An antibody Fv against a helix-hairpin-helix protein of Moraxella lincolnii

The antibody covers a partly hydrophobic helix, the glycine-containing loop that follows it, and neighbouring charged residues on the helix-hairpin-helix DNA-binding motif class 1 domain-containing protein of Moraxella lincolnii. All structures and outcomes here come from computation, and none has been measured.

Target sequence: MVVIIATINAMLTYTPLMLTSLLKSDCMQYDEQHRPMVNINRADEATLTTLEGIGSSKAQAIILYREMFGGFANVDELAKVKGIGQKTVDNNRDRLSVID

Starting antibody: VH: EVQLQQSGPELVQPGASVKISCKTSGYSKSYWAVHWVKQSHGKSLEWIGGISAVIDITSYKQSFKDKATLTVDKSSSTAYMELNSLTSEDSAVYYCATYDFAYWGQGTLVTVSA VL: DILLTQSPAILSVSPGERVSFSCRASQSVDFFLHWFQQRINGSPRLLIEYASFPESGIPSRFSGSGSGTDFTLTINSVESEDIADYYCQQSKYSGMTFGSGTKLEIK

Predicted starting complex, target first:
Amino acid sequence: MVVIIATINAMLTYTPLMLTSLLKSDCMQYDEQHRPMVNINRADEATLTTLEGIGSSKAQAIILYREMFGGFANVDELAKVKGIGQKTVDNNRDRLSVID
Amino acid sequence: EVQLQQSGPELVQPGASVKISCKTSGYSKSYWAVHWVKQSHGKSLEWIGGISAVIDITSYKQSFKDKATLTVDKSSSTAYMELNSLTSEDSAVYYCATYDFAYWGQGTLVTVSA
Amino acid sequence: DILLTQSPAILSVSPGERVSFSCRASQSVDFFLHWFQQRINGSPRLLIEYASFPESGIPSRFSGSGSGTDFTLTINSVESEDIADYYCQQSKYSGMTFGSGTKLEIK
């Protein structure tokens, strides 16, 4: 799947949050345990289920939503998906993105 | 394999309505959704809208919100599109397609006679 | 709405030639650009998804490239069965815009 390959390459080549935080020095102490960013516009079902509170059913709903309405304009739009509330978005915010 | 079978051609008078069906088979219930696309004679493709009973969402292109109504019958895995207040500009071939556009119906010709 | 402009409107080539189709978006659609083939009297057929990834069963002579606003579909050795209209489509923004199309003719 194109999304998986692109996501993996982005993680391996560019971990912008980690690289940026290392350049800023103080915030990077916790990035060694940082889980990979998830682009909700590209991630496959398996990748989406790595998000807290997102199982198979909710991951499928995210994929259907973006295929029916086009891509998410921002991470808060994830809460428009059936079964996903703002609490789930907030709990995952540091891992969510809509662009590479 | 995944197949989308559409209802046959329609010849209708201006002002009437038409309801086109799109029966799916072999299509995953977990990702079930149907897009509808219009193609006027000799023209490009135009997305009308889409519907999914999995996520209980119906989406329309703004220009079609007053023209088209999308519904589903879950028990028969069939999507429907109703076009109202038909004019000659609605004469076109109408397609249904899977959520990812990987599979398409054969098209339904609608002709609105003057 | 996102405008997708395809050029040229008509491509006329000899069998075995390399041909390229252009699709330009009025604003960035990142990698959310897809290519479709439509033979005469046929339904559209998805060829390339996400700019560069062929669908299963698509002949290897088809490839796609580009990102952002400029995209290209290439057939590296045209065959007679490739006579068709070719459309690009964006899926980043709602409305699922299709391009104007390019007709491929074989001399």

Numbering is sequential along each chain. Antibody residues carry VH or VL, and unprefixed residues belong to the target. Each design is compared with the parent sequence, the best found so far.

The first design changes F to D at VL position 31, which packs on R42, and S to H at VL position 94, whose backbone hydrogen-bonds to that of F69. The pair is predicted to be advantageous and becomes the parent sequence. VL D31 forms a salt bridge with R42, VL H94 packs on F69, and VH S59 gains a hydrogen bond to the M68 backbone. Both charge pairing and ring packing may contribute.

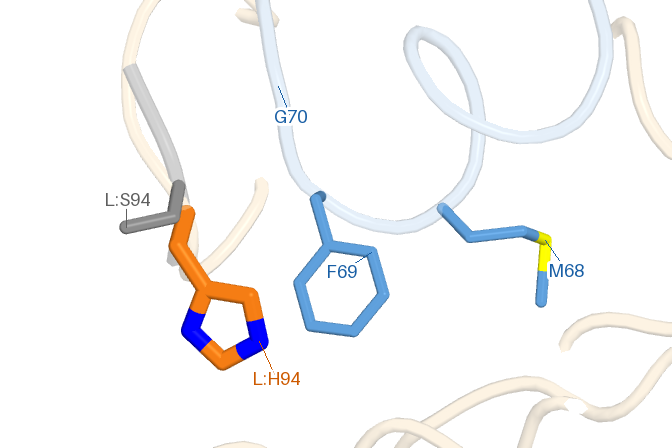
S to H at VL position 94 beside M68, F69 and G70, with the old side chain gray, the new one orange and target residues blue. Here and below, any dashes link polar atoms that lie close in one sampled model; the description keeps to bonds found in a majority of the models.

Next come S to V at VH position 30, which grazes Q60 and L64; K to E at VL position 92, backbone-bonded to G71; and H to D at VL position 94, against F69. The set is predicted to be severely damaging. No reliable pose emerges, though new acids may suit this uncharged loop poorly.

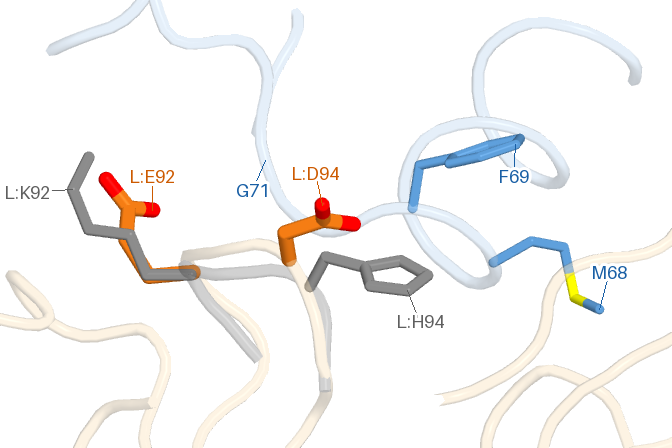
K to E at VL position 92 and H to D at VL position 94, laid onto the parent's pose near M68, F69 and G71.

VH Y31 hydrogen-bonds to E45 and packs on Q60, I63 and L64, while VH S52 only brushes L64. Changing Y to D at position 31 and S to T at position 52 is predicted to be very damaging. The complex is not confidently modelled. Aspartate would remove the ring and bring negative charge toward E45, a plausible cause.

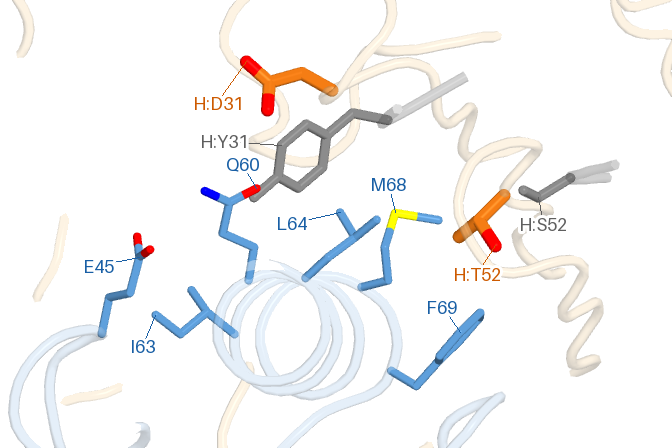
Y to D at VH position 31 and S to T at VH position 52, with E45, Q60, I63, L64, M68 and F69.

Another design combines S to D at VH position 30, at the fringe of Q60 and L64, with I to R at VH position 57, which rests on Y65 and F69. It is predicted to be damaging. VH D30 packs on Q60 and nearby residues gain packing, but VH R57 keeps only F69. A charged side chain probably fits this aromatic patch less well.

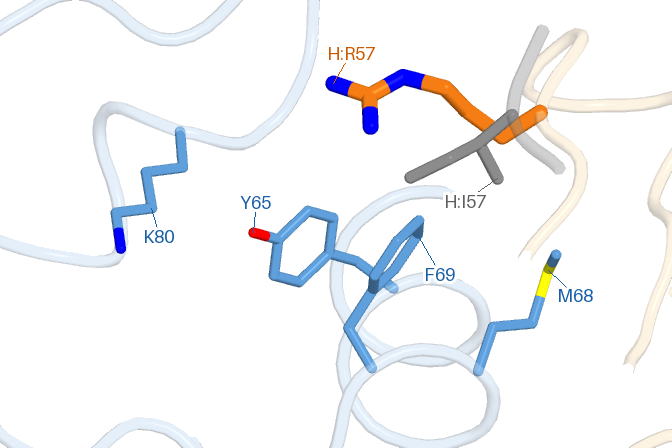
I to R at VH position 57, with Y65, M68, F69 and K80.

Y to T at VH position 31 replaces the ring spanning E45 to L64, and S to A at VH position 59 alters a residue touching F69 and the M68 backbone. Together they are predicted to be strongly damaging. VH T31 hardly reaches L64, and VH A59 keeps F69 but loses its hydrogen bond. Either loss could matter.

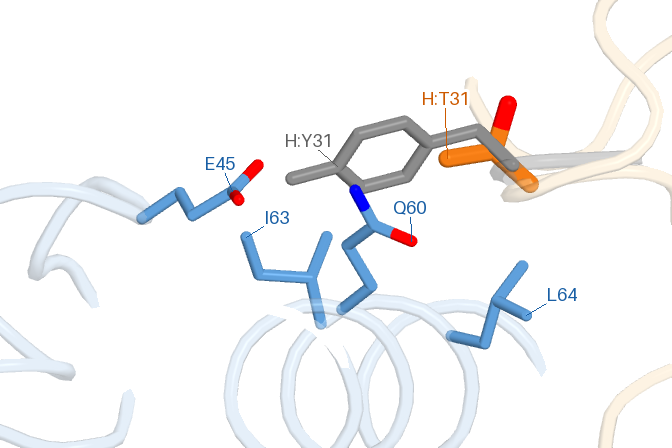
Y to T at VH position 31, with E45, Q60, I63 and L64.

The following design changes W to G at VH position 32, which lacks steady target contact; V to S at VH position 54, on L64; and M to L at VL position 96, which skims R66 through G70. This combination is predicted to be highly damaging. VH S54 scarcely meets L64, neither other new residue makes steady contact, and VH Y31 loses I63. The tryptophan may have supported its loop.

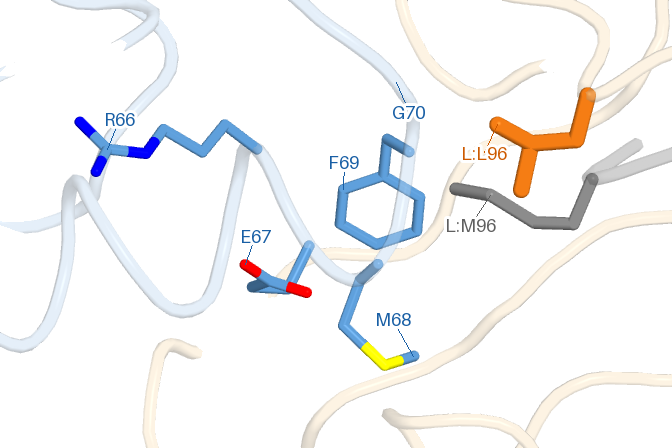
M to L at VL position 96, with R66 through G70.

In VL, Y to E at position 50 replaces a ring lightly touching R42 and E67, and K to R at position 92 alters the backbone partner of G71. These edits are predicted to be advantageous, and both enter the parent sequence. VL E50 forms a salt bridge with R42. VL R92 keeps the backbone bond and adds hydrogen bonds to the G71 and F72 backbone, which probably suits arginine's broad, donor-rich tip.

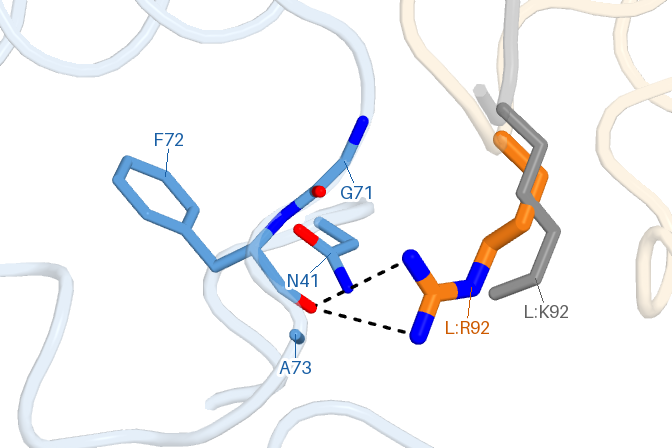
K to R at VL position 92, with N41, G71, F72 and A73.

Also in VL come F to L at position 32, which packs on N41 and R42; E to Q at framework position 49, without steady contact; and M to K at position 96, now on F69. The design is predicted to be advantageous and is carried forward. VL K96 packs on E67, salt-bridges to it and hydrogen-bonds to its backbone, while VL D31 gains packing on R42. These gains may outweigh the faint contacts of VL L32 and a lost backbone bond between VL H94 and F69. VL Q49 still has no steady partner.

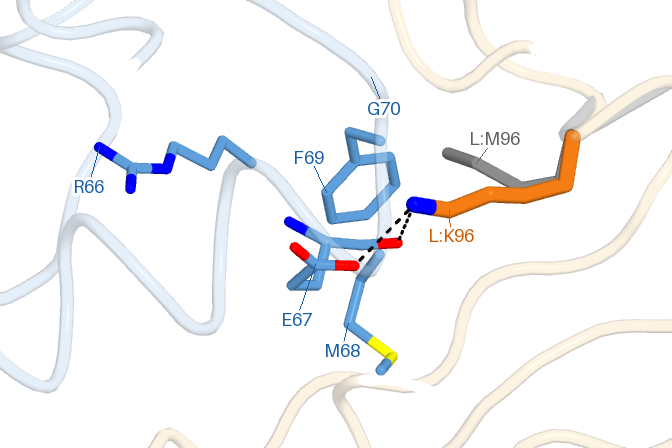
M to K at VL position 96, with R66 through G70.

VH Y99 lies on I63 and L64, and VL R92 bonds to G71 and F72. Y to F at the former and R to Y at the latter are predicted to be very damaging. VH F99 trades I63 for E67, VL Y92 retains only the backbone-to-backbone bond, and the VL E50 salt bridge disappears. Weakened polar anchoring is a likely explanation.

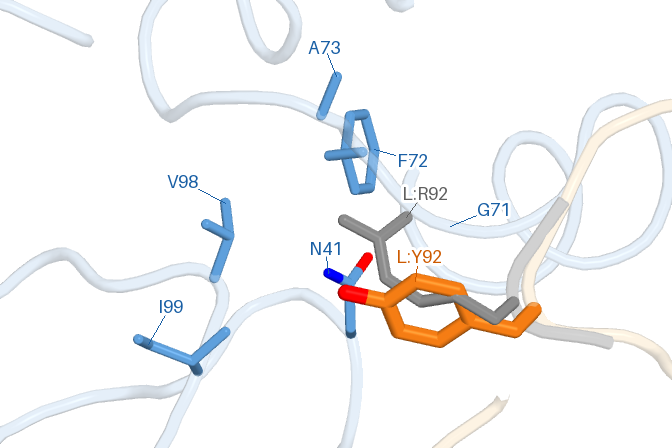
R to Y at VL position 92, with N41, G71, F72, A73, V98 and I99.

Y to N at VH position 31, the contact for E45, Q60, I63 and L64, accompanies D to Y at VL position 30, just touching V98 and I99. The result is predicted to be severely damaging. VL Y30 packs on I99, but VH N31 merely grazes L64, apparently too small to replace the ring.

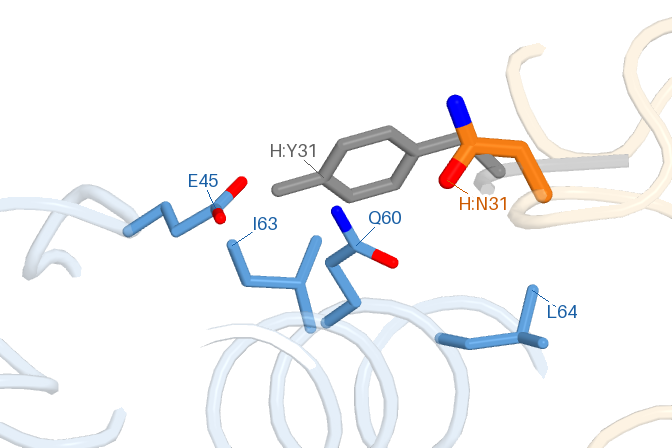
Y to N at VH position 31, with E45, Q60, I63 and L64.

In VH, one design changes Y to F at position 31, bonded to E45; H to Y at position 35, on M68; and S to Y at position 52, near L64. It is predicted to be highly damaging. Without a trustworthy pose, crowding by the larger rings is only a possibility, and the lost hydroxyl cannot be judged separately.

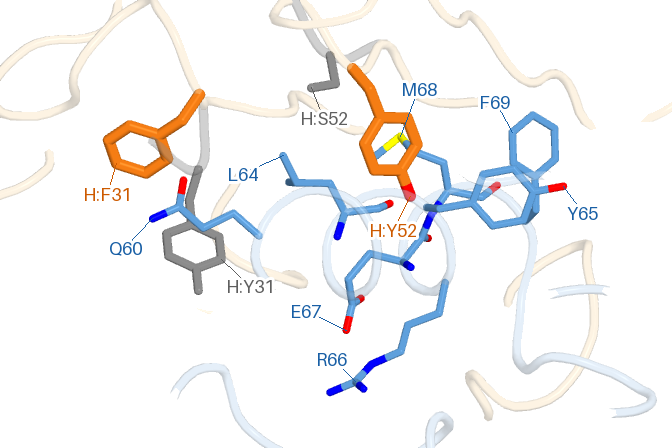
Y to F at VH position 31 and S to Y at VH position 52, laid onto the parent's pose near Q60 and L64 through F69.

S to P at VH position 30, beside Q60 and L64, joins H to V at VH position 35, on M68, and R to S at VL position 92, bonded to G71 and F72. These are predicted to be strongly damaging. The pose is uncertain, but the shorter side chains may no longer reach their partners.

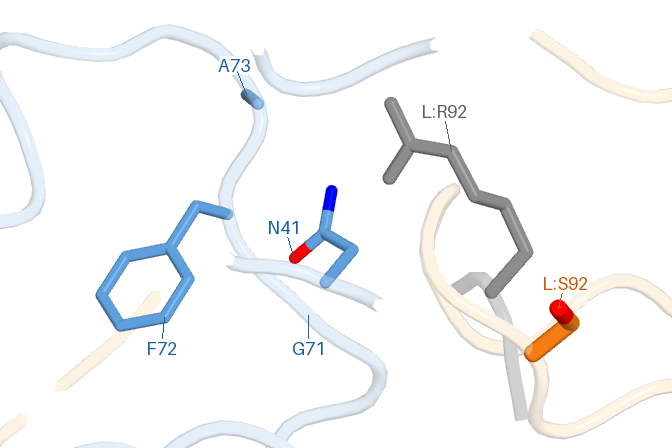
R to S at VL position 92, with N41, G71, F72 and A73.

I to V at VH position 51 and S to Y at VH position 52 alter residues that only brush M68 and L64, respectively. The pair is predicted to be very damaging. No dependable pose results, as with the earlier enlargements of VH S52, suggesting little spare room there.

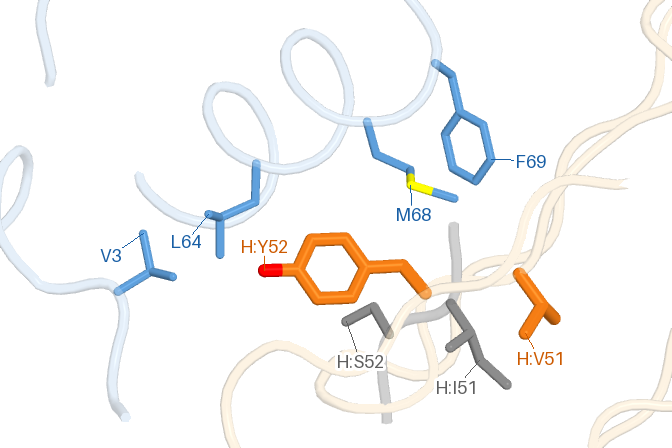
I to V at VH position 51 and S to Y at VH position 52, with V3, L64, M68 and F69.

The next edits are S to R at VH position 59, which packs on M68 and F69 and bonds to the M68 backbone; Y to H at VL position 93, skirting F69 through G71; and H to V at VL position 94, on F69. They are predicted to be severely damaging. VH R59 keeps its packing but not the hydrogen bond, VL V94 still meets F69, and VL H93 grazes only G70. VH H35 loses M68, so the fit around that methionine probably suffers.

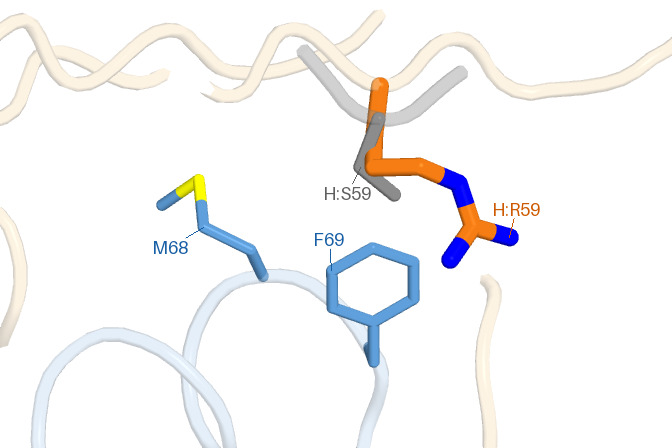
S to R at VH position 59, with M68 and F69.

Y to W at VH position 31, which bonds to E45 and covers Q60, I63 and L64, is paired with D to Y at VL position 31, salt-bridged to R42 but close to D100. The design is predicted to be tolerated, about level with the parent sequence, which is retained. VH W31 preserves the packing without the hydrogen bond, suggesting that a large ring does much of the work. VL Y31 packs on R42, and relief from repulsion by D100 may offset the missing salt bridge.

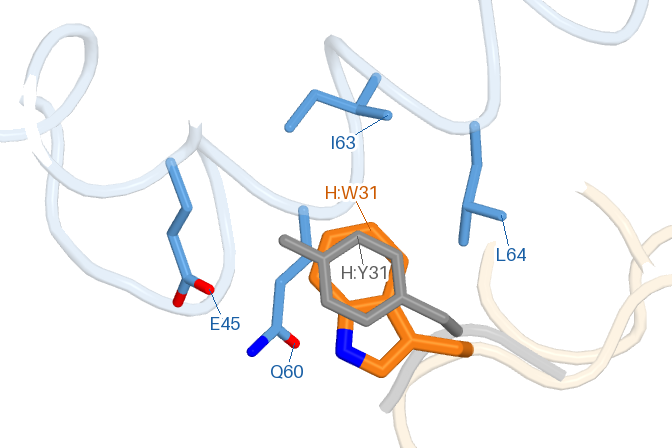
Y to W at VH position 31, with E45, Q60, I63 and L64.

S to T at VH position 30 and L to H at VL position 32 affect light contacts, with Q60 and L64 and with N41 and R42, respectively. This pair is predicted to be highly damaging. VH T30 packs on Q60 and VL H32 on N41, yet VH I55 loses Y65, VH Y99 loses I63, and the salt bridge from VH D56 to K82 breaks. The new contacts alone do not explain this, though the antibody may have shifted.

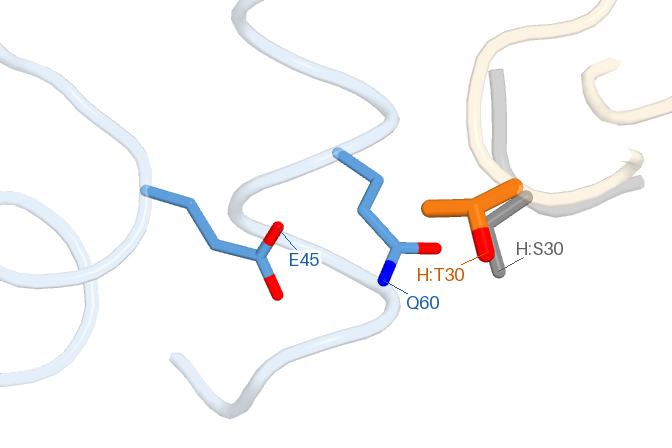
S to T at VH position 30, with E45 and Q60.

Y to H at VH position 31, bonded to E45 and packed on the helix, comes with E to D at VL position 50, the partner of R42. The edits are predicted to be strongly damaging. VH H31 keeps the hydrogen bond but loses the packing, VL D50 barely reaches R42, and VH D56 parts from K82. Both replacements seem too short.

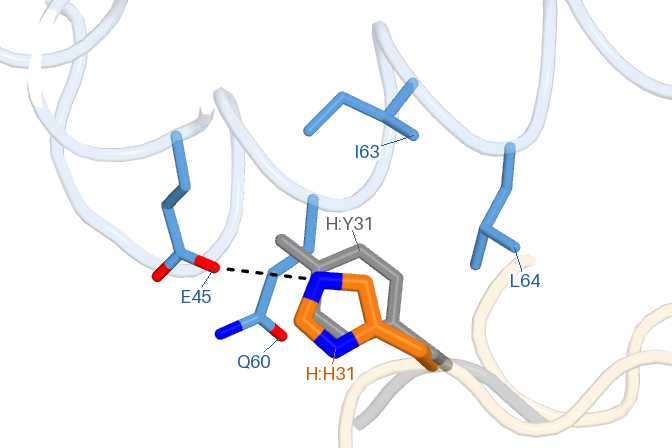
Y to H at VH position 31, with E45, Q60, I63 and L64.

The best design overall leaves VH unchanged and carries VL D31, L32, Q49, E50, R92, H94 and K96. It is predicted to be greatly advantageous over the start, with a confidently modelled interface.

Final antibody: VH: EVQLQQSGPELVQPGASVKISCKTSGYSKSYWAVHWVKQSHGKSLEWIGGISAVIDITSYKQSFKDKATLTVDKSSSTAYMELNSLTSEDSAVYYCATYDFAYWGQGTLVTVSA VL: DILLTQSPAILSVSPGERVSFSCRASQSVDDLLHWFQQRINGSPRLLIQEASFPESGIPSRFSGSGSGTDFTLTINSVESEDIADYYCQQSRYHGKTFGSGTKLEIK

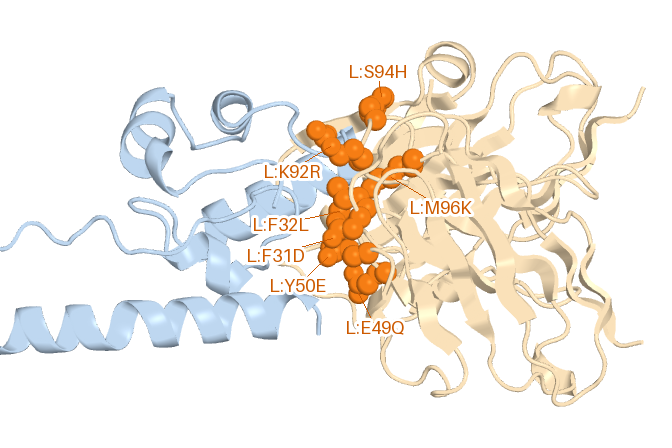
The final complex, with the target pale blue, the antibody pale orange and the changed side chains as orange spheres.

On the helix, the predictions favor a large aromatic residue at VH position 31 over Q60, I63 and L64, supported by VH Y99 and the hydrophobic VH V54, I55 and I57. Around M68 and F69 they favor keeping VH H35, VH S59 and VL H94. The polar rim calls for complementary side chains of sufficient reach: VL E50 for R42, with aspartate or possibly tyrosine at VL position 31; VL K96 for E67; VH D56 for K82; and VL R92 for the G71 and F72 backbone. Because edits came in groups, each preference is an inference. The predictions argue against shrinking VH Y31, enlarging VH S52, replacing VH S30, or putting acids at VL positions 92 and 94.